Interviewer: Which surface of the target does this antibody Fv cover?

Designer: It covers a patch of helices and loops on tumor protein 63, where acidic side chains lie alongside hydrophobic and basic ones. All structures and binding effects here are computed, and would need confirming by experiment.

Interviewer: The target sequence is: GSYPTDCSIVSFLARLGCSSCLDYFTTQGLTTIYQIEHYSMDDLASLKIPEQFRHAIWKGILDHRQLHEFSSPSHLLRTPSS

The starting antibody is: VH: EVQLQQSGPELVKPGASVKVSCKASGYTFTDYKIYWVKQNHGESLEWIAYIRTYRGVPFYNQKFQGKATVTLDKSSSTAFMHLNSLTSEDSAVYYCARRDNGIFFWGQGTLVTVSA VL: QAVVTQESALTTSPGETVTLTCRSSTGAVTKDNNANWVQEKPDHLFSGLIGVENNRAPGVPARFSGSLTGDKAVLTITGAQTEDEAIYFCALDYTDGTVFGGGTKLTVL

Folding the sequences together gives this model.
């Protein structure tokens, strides 16, 4: 399989119905989902993302993490994390 | 209920190293950062580092770069802090803490005593 | 590096309202500093009290509140009680990390 061709924060937020939150990311120089894939829930609060959107964005990050693990070329060389 | 259980006290000689553990329970370990904090002589607090738990990505207070190394083991929900080349100035109580919406949830602390 | 400054000690009485302040050496404290408050009781018992957006930790009484007032962060205890006698730290986020204040010893007599 292939990765989604658009990994931009713009497309990420659009898929989540959270396009109004774009400026919270771009003012911090965040333009791709790979830049935020390791962010914690506390990091989303620190970005000042309105509370009503944090849950959806967090789920989006979790979904990205799952897709990354199955779609990554490294899945063929995967070892248990420790 | 959120719990952070730290390893027991350490009594060591100057020049030695210690590794403090912090086992998390009661929440999803990979959802939150783990902070490490030093309390000097029961008074001031200094932030040492935090580690983002999804891939073990650390961020250090510049003052502690070279002194402290933070790591984790996701399978055991445990964070670690290694302190090297210890001197008497490193004698302190060290805490791990999870932060959620700016609120710290603290471990019980680990006393490190460096004595000749 | 930034310095975060708090009163070293304050004394109040049961039932009184007391305010603790938290100042940044770099300028006004803003919401981007994520001001937060920690209570230390005897034997190194640390508890987070107030987080971002005046979010109280579970179990923290409503008499504790946080705000930004003028150029500083403020912790207000409305109707102090004897069990509120403790050391209170604020912490502020900066680009290069988090800095704790020196702590305020609150005595309730």
């Amino acid at each position: 399989g292939s990765y989604p061709t658009d990994c931009s924060i713009v497309s990420f937020l659009a898929r989540l119905g959270c396009s109004s939150c774009l400026d919270y990311f771009t003012t911090q120089g965040l333009t791709t989902i790979y830049q935020i894939e390791h962010y914690s829930m506390d990091d989303l609060a620190s970005l000042k993302i309105p509370e009503q959107f944090r849950h959806a964005i967090w789920k989006g990050i979790l979904d990205h993490r799952q897709l990354h693990e199955f779609s990554s070329p490294s899945h063929l060389l995967r070892t248990p994390s420790s | 209920e959120v719990q952070l259980q730290q390893s027991g006290p350490e009594l060591v000689k100057p020049g030695a190293s210690v590794k403090v553990s912090c086992k998390a329970s009661g929440y999803t370990f990979t959802d939150y950062k783990i902070y490490w904090v030093k309390q000097n002589h029961g008074e001031s607090l200094e932030w040492i580092a935090y580690i983002r738990t999804y891939r073990g990505v650390p961020f250090y207070n510049q003052k502690f770069q070279g002194k402290a190394t933070v790591t984790l083991d996701k399978s055991s929900s445990t964070a670690f802090m290694h302190l090297n080349s210890l001197t008497s100035e490193d004698s302190a109580v060290y805490y791990c803490a999870r932060r959620d919406n700016g609120i710290f949830f603290w471990g019980q602390g680990t006393l490190v005593t460096v004595s000749a | 590096q930034a310095v975060v400054t708090q009163e070293s000690a304050l004394t109040t009485s049961p039932g009184e309202t007391v305010t603790l302040t938290c100042r940044s050496s770099t300028g006004a404290v803003t919401k981007d500093n994520n001001a937060n408050w920690v209570q230390e009781k005897p034997d190194h018992l640390f508890s987070g009290l107030i987080g971002v957006e005046n979010n109280r930790a579970p179990g923290v009484p409503a008499r504790f509140s946080g705000s930004l007032t003028g150029d500083k962060a403020v912790l207000t205890i409305t109707g102090a009680q004897t069990e509120d006698e403790a050391i209170y730290f604020c912490a502020l986020d900066y680009t290069d990390g988090t800095v704790f204040g020196g702590g305020t010893k609150l005595t309730v007599l």

How do we tell their residues apart?

Designer: H: and L: mark the heavy and light chains, and target residues have no prefix. Numbering is sequential along each chain.

Interviewer: The first step is H:R55H/H:R99K. H:R55, in CDR-H2, pairs with E37 and hydrogen-bonds to H68, while H:R99, in CDR-H3, pairs with D42. Does this variant bind more poorly, as my colleague thinks?

Designer: Yes, predicted binding is weaker. The histidine rests on H38 and the lysine on D42, but both salt bridges vanish and the pose shifts. Arginine's reach probably suits these acids.

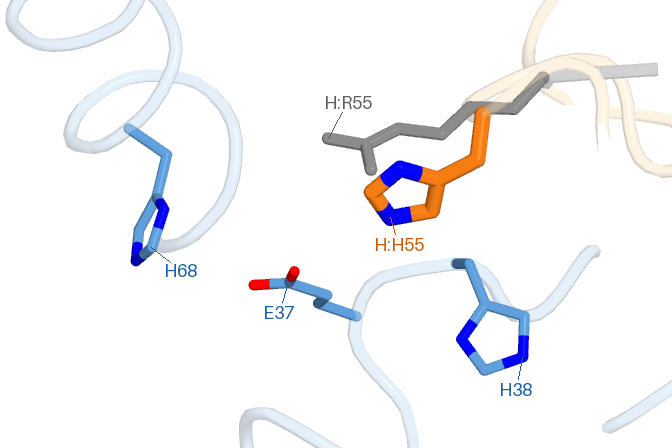
H:R55H near E37, H38 and H68, with the old side chain gray, the new one orange and target residues blue. Only one of the repeated predictions is pictured each time, with dashes for its possible hydrogen bonds; a bond that most other predictions lack is treated as absent in the text.

Interviewer: In H:Y54N/H:D100E, the CDR-H2 tyrosine lies against H38 and R65, and the CDR-H3 aspartate grazes D42. Does binding improve or worsen?

Designer: It is predicted to worsen sharply, with no reliable pose. Losing the broad aromatic ring may be responsible, though neither substitution is isolated.

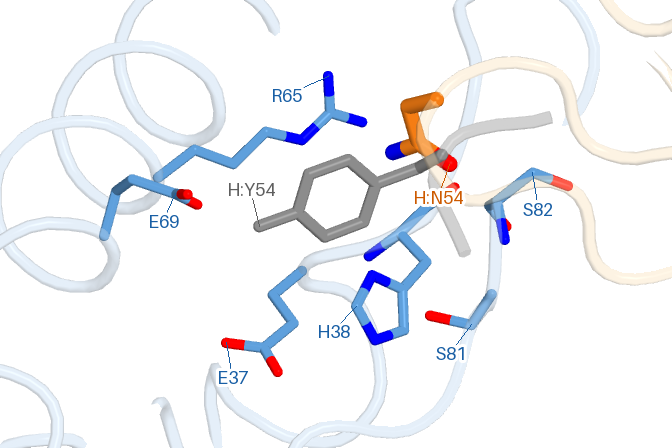
H:Y54N near E37, H38 and R65.

Interviewer: With H:D31P/L:D93G, is less affinity retained? H:D31, in CDR-H1, touches W58 and makes a backbone hydrogen bond with M41; L:D93, in CDR-L3, hardly reaches S46.

Designer: Yes, far less in the prediction, and the antibody cannot be placed confidently. Proline restricts the backbone and lacks an amide hydrogen, so it may distort CDR-H1.

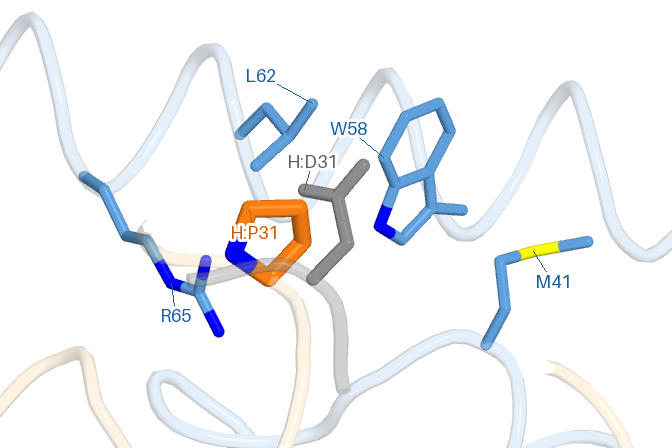
H:D31P near M41 and W58.

Interviewer: H:R99Y/H:N101V changes two CDR-H3 residues holding D42, through a salt bridge and a backbone hydrogen bond respectively. Is my colleague right to expect poorer binding?

Designer: Yes, the model agrees. Both new side chains touch D42 and valine also meets A45, but those polar links disappear. Packing seems a poor replacement beside this acid.

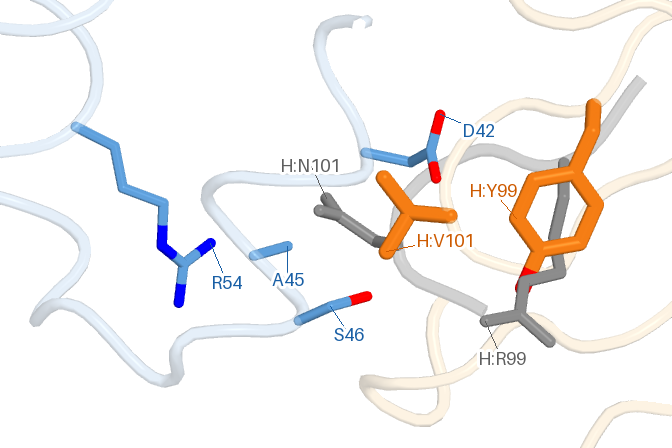
H:R99Y/H:N101V near D42 and A45.

Interviewer: Does H:V57I/L:N55K help or hurt? H:V57, in CDR-H2, touches H38, while L:N55, in CDR-L2, has no steady partner.

Designer: It helps predicted binding, and both substitutions carry forward. Isoleucine stays against H38, and lysine forms a salt bridge with E51, though near the like charge of R54. That bridge may outweigh the repulsion, but either substitution could contribute.

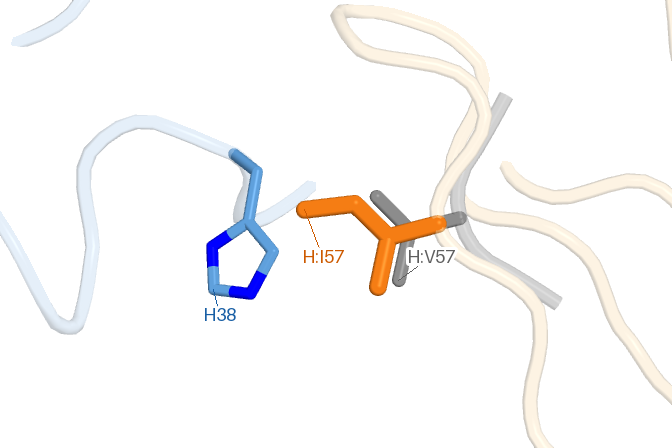
H:V57I beside H38.

Interviewer: H:D31N/H:R55I replaces the aspartate contacting M41 and W58 and the arginine paired with E37. Does it hold less affinity than the best design so far?

Designer: Yes, much less is expected, and no dependable pose emerges. Isoleucine cannot pair with E37, a plausible cost given that the H:R55H variant also loses that bridge.

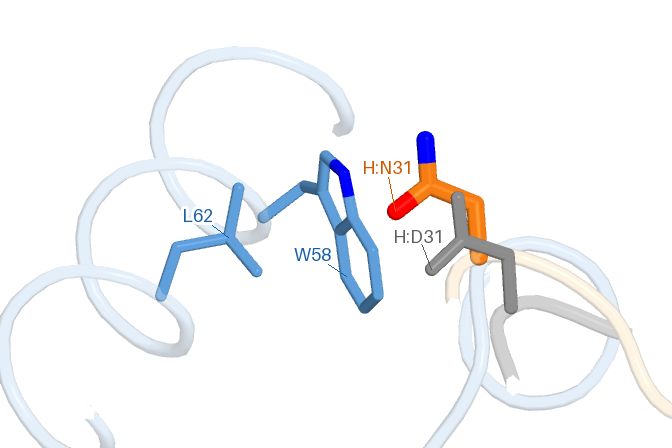
H:D31N near W58 and L62.

Interviewer: In H:D100H/L:K31Q, the aspartate brushes D42, and the CDR-L1 lysine rests on K48 with a backbone hydrogen bond. My colleague suspects weaker binding. Do you?

Designer: Yes, it is computed to be weaker. Histidine reaches M41 and W58, but glutamine has no steady contact and L:N34 stops packing against S46. The light-chain losses may outweigh the new packing.

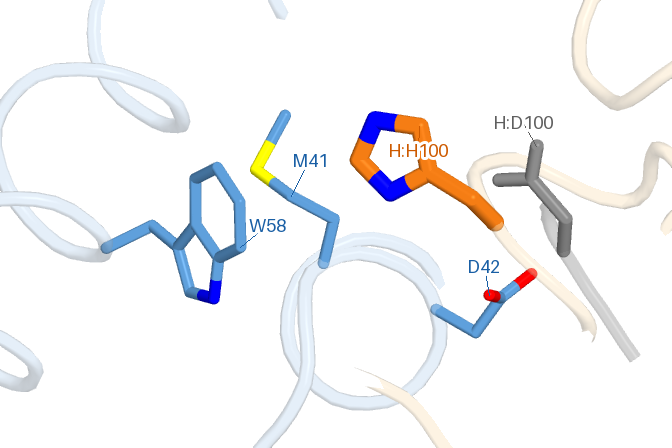
H:D100H near M41, D42 and W58.

Interviewer: What does H:D31N/L:N34S do to binding? H:D31 contacts M41 and W58, and L:N34, in CDR-L1, hydrogen-bonds to S46 and K48.

Designer: It improves it in the prediction, so both are kept. H:N31 retains W58 and L:S34 the bond to K48, while H:R52 gains packing on D43 and H:Y54 on E37. The bonds to M41 and S46 go, so contacts don't readily explain the gain. It does suggest H:R55I is the liability in the earlier pairing.

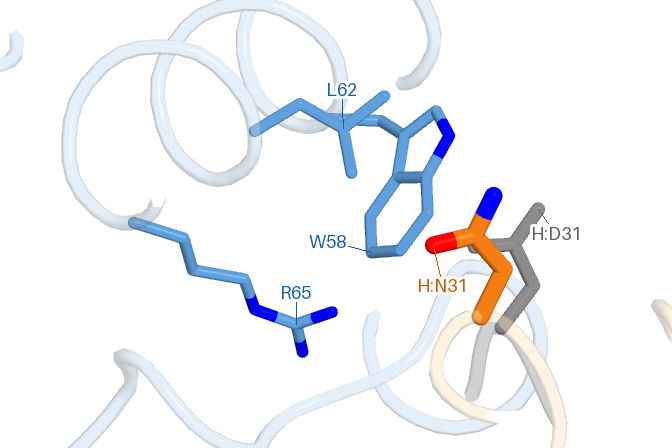
H:D31N near W58, L62 and R65.

Interviewer: H:Y54N/H:R55Y replaces the ring against E37, H38 and R65, and the arginine bridging to E37. Is binding poorer, as my colleague believes?

Designer: Yes, far poorer by prediction, without a trustworthy pose. A tyrosine one position along apparently cannot replace the original ring and charge.

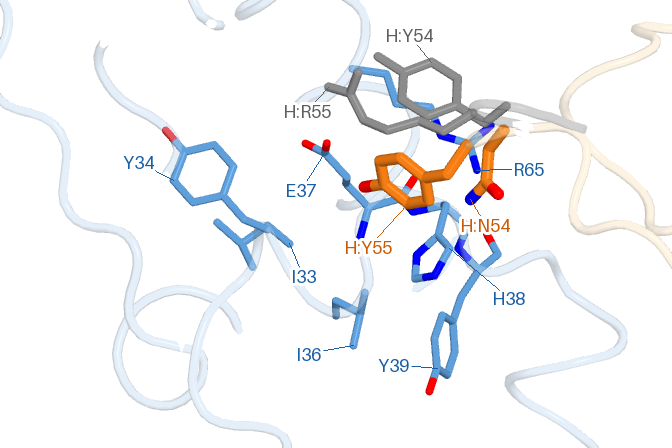
H:Y54N/H:R55Y laid onto the earlier design's pose, near E37, H38 and R65.

Interviewer: H:Y54G/L:D32M changes that same tyrosine and a CDR-L1 aspartate with a backbone hydrogen bond to K48. Better or worse?

Designer: Modelled binding is much worse, and the placement is uncertain. Every variant lacking H:Y54 fares badly, suggesting its ring matters, although each carries another substitution.

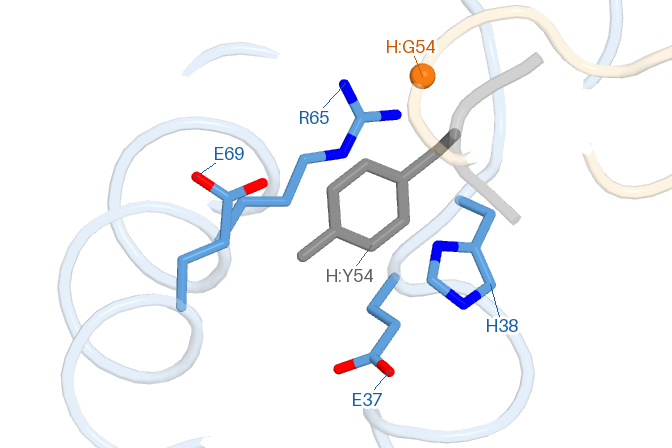
H:Y54G near E37, H38 and R65.

Interviewer: Does H:R52Q/H:D100Q retain less affinity? H:R52, in CDR-H2, lies against H38 and Y39 and pairs with D43; H:D100 skims M41 and D42.

Designer: Yes, computed affinity falls steeply, leaving no credible pose. Neutral glutamine cannot make the D43 salt bridge, which I suspect is the larger loss.

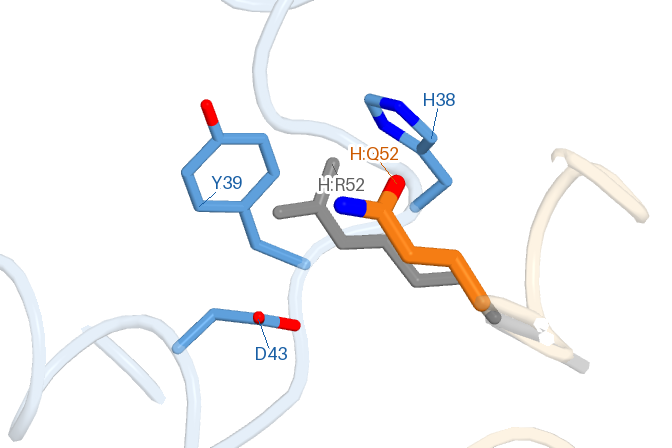
H:R52Q laid onto the earlier design's pose, near H38, Y39 and D43.

Interviewer: In CDR-H1, H:Y32K/H:K33T replaces a tyrosine grazing S40 and a lysine bridging to D42 and D43. My colleague expects weaker binding. Your view?

Designer: The prediction is far weaker, with no settled pose. The acids probably need the positive charge at H:33, and moving it next door doesn't seem to compensate.

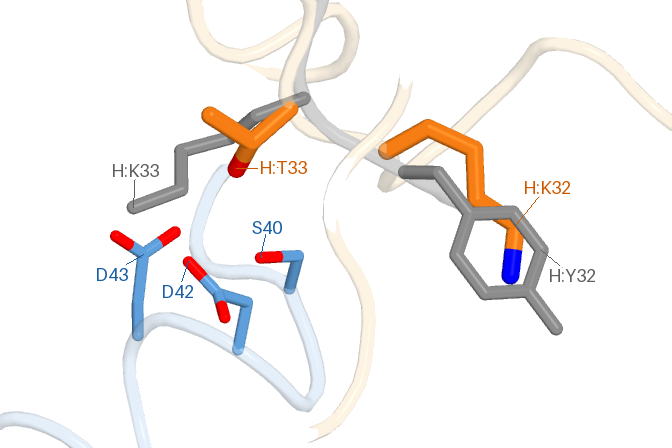
H:Y32K/H:K33T laid onto the earlier design's pose, near S40, D42 and D43.

Interviewer: Does H:I57V/L:K31T improve or worsen things? The isoleucine touches H38, and the lysine has a backbone hydrogen bond to K48.

Designer: Neither; predicted binding is comparable, so the best design so far stands. Both contacts survive. Isoleucine's extra carbon seems to add little, hinting that L:N55K matters more in their shared gain.

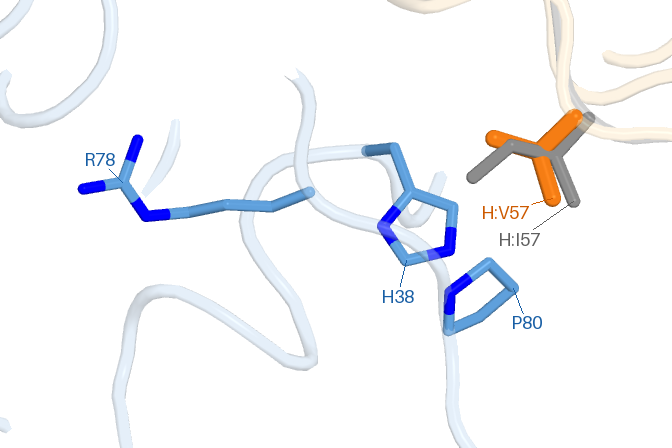
H:I57V near H38, R78 and P80.

Interviewer: H:N31D/H:R52L changes the asparagine on W58 and the arginine contacting H38, Y39 and D43. Is affinity lower?

Designer: Yes, much lower in the model, and the pose is unreliable. Leucine, like glutamine, cannot pair with D43, though restoring H:D31 may also cost something.

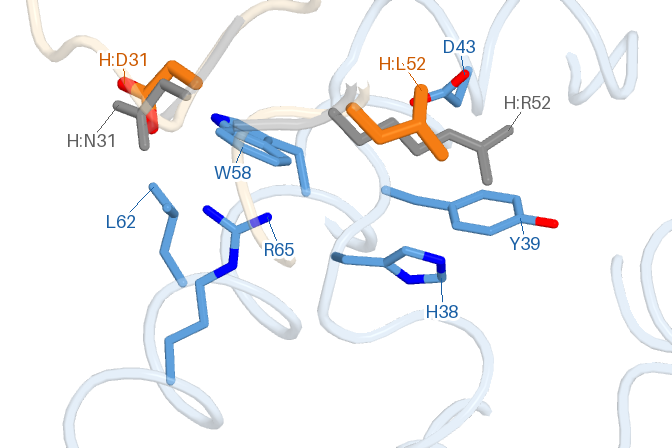
H:N31D/H:R52L laid onto the earlier design's pose, near H38, D43 and W58.

Interviewer: In H:G102L/L:D32V, the CDR-H3 glycine and the aspartate have backbone hydrogen bonds to D42 and K48 respectively. Is my colleague right that binding weakens?

Designer: Yes, according to the prediction. Leucine keeps the D42 bond, but valine only brushes K48. That loss may outweigh new contacts from H:N101 to R54 and L:V52 to A45.

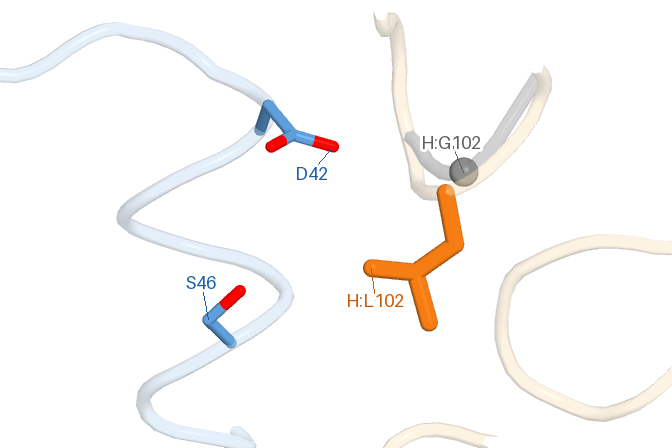
H:G102L near D42 and S46.

Interviewer: H:K33R/H:N101D replaces the lysine paired with D42 and D43 and the asparagine with a backbone bond to D42. Which way does binding move?

Designer: It is predicted to improve, and both carry forward. Arginine rests on D42 and pairs with D43. Aspartate keeps the backbone bond, touches M41 and bridges to R54, perhaps offsetting repulsion from D42. CDR-H1 also gains contacts with W58, L62 and R65, though H:R52 leaves H38 and Y39, and L:K31 loses its K48 bond. Neither substitution can take sole credit.

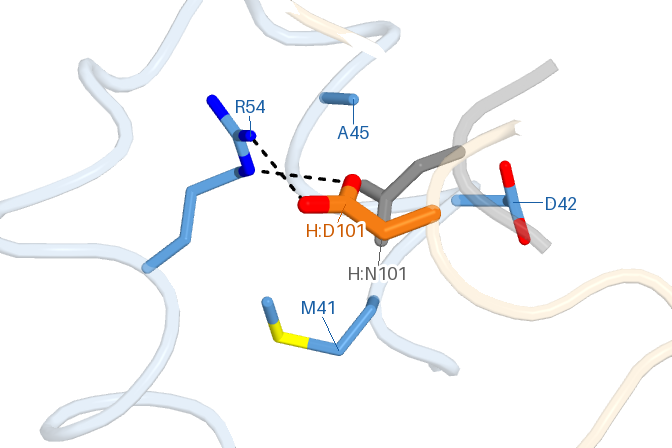
H:N101D near M41, D42 and R54.

Interviewer: Does H:R33F/H:D100Y keep less affinity? That arginine holds D42 and D43, while the aspartate scarcely meets M41 and D42.

Designer: Yes, far less is expected, with no convincing pose. As with threonine, removing the charge at H:33 probably hurts, and two new rings may crowd the site.

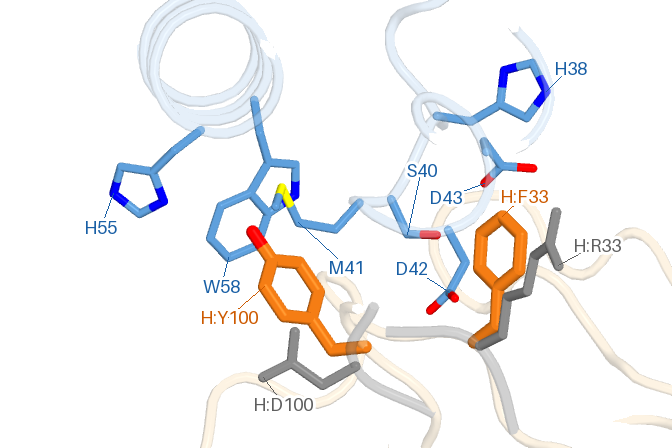
H:R33F/H:D100Y laid onto the earlier design's pose, near M41, D42 and D43.

Interviewer: H:D101I/L:D32A replaces one aspartate contacting M41, D42 and R54, and another resting on K48. My colleague anticipates poorer binding. Do you agree?

Designer: Yes, it is predicted to be far poorer. Isoleucine keeps M41 and the D42 backbone bond but loses the R54 bridge, alanine hardly touches K48, and CDR-H1's recent gains disappear. The charge at H:101 may help seat the wider interface.

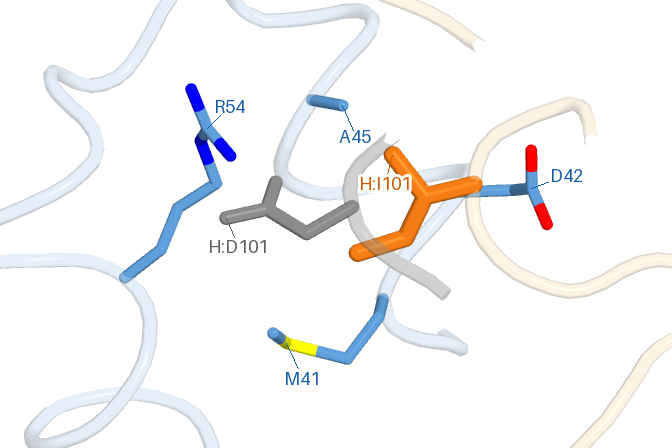
H:D101I near M41, D42 and R54.

Interviewer: Which design is best overall?

Designer: The one carrying H:D31N/H:K33R/H:V57I/H:N101D/L:N34S/L:N55K, predicted to bind far better than the start, with a confidently modelled interface. Its sequence is: VH: EVQLQQSGPELVKPGASVKVSCKASGYTFTNYRIYWVKQNHGESLEWIAYIRTYRGIPFYNQKFQGKATVTLDKSSSTAFMHLNSLTSEDSAVYYCARRDDGIFFWGQGTLVTVSA VL: QAVVTQESALTTSPGETVTLTCRSSTGAVTKDNSANWVQEKPDHLFSGLIGVENKRAPGVPARFSGSLTGDKAVLTITGAQTEDEAIYFCALDYTDGTVFGGGTKLTVL

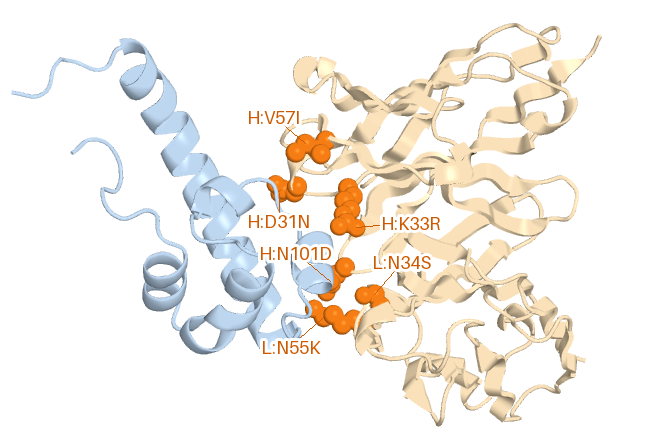
The final complex, with the target pale blue, the binder pale orange and side chains differing from the start as orange spheres.

Interviewer: So what does this target want from a binder?

Designer: The predictions favor positive side chains facing its acids: arginines at H:33 and H:52 for D43, H:55 for E37 and H:99 for D42. They also favor acids at H:101 and L:53 facing R54, and tyrosine at H:54 against E37, H38 and R65. H:N31 and H:Y32 cover W58, L:D32 meets K48, and either valine or isoleucine suits H:57.

They disfavor neutralizing those positive positions, shrinking H:Y54, putting proline at H:31, or placing hydrophobic residues at H:101 or L:32. Because the substitutions come in pairs, each single-position preference remains an inference.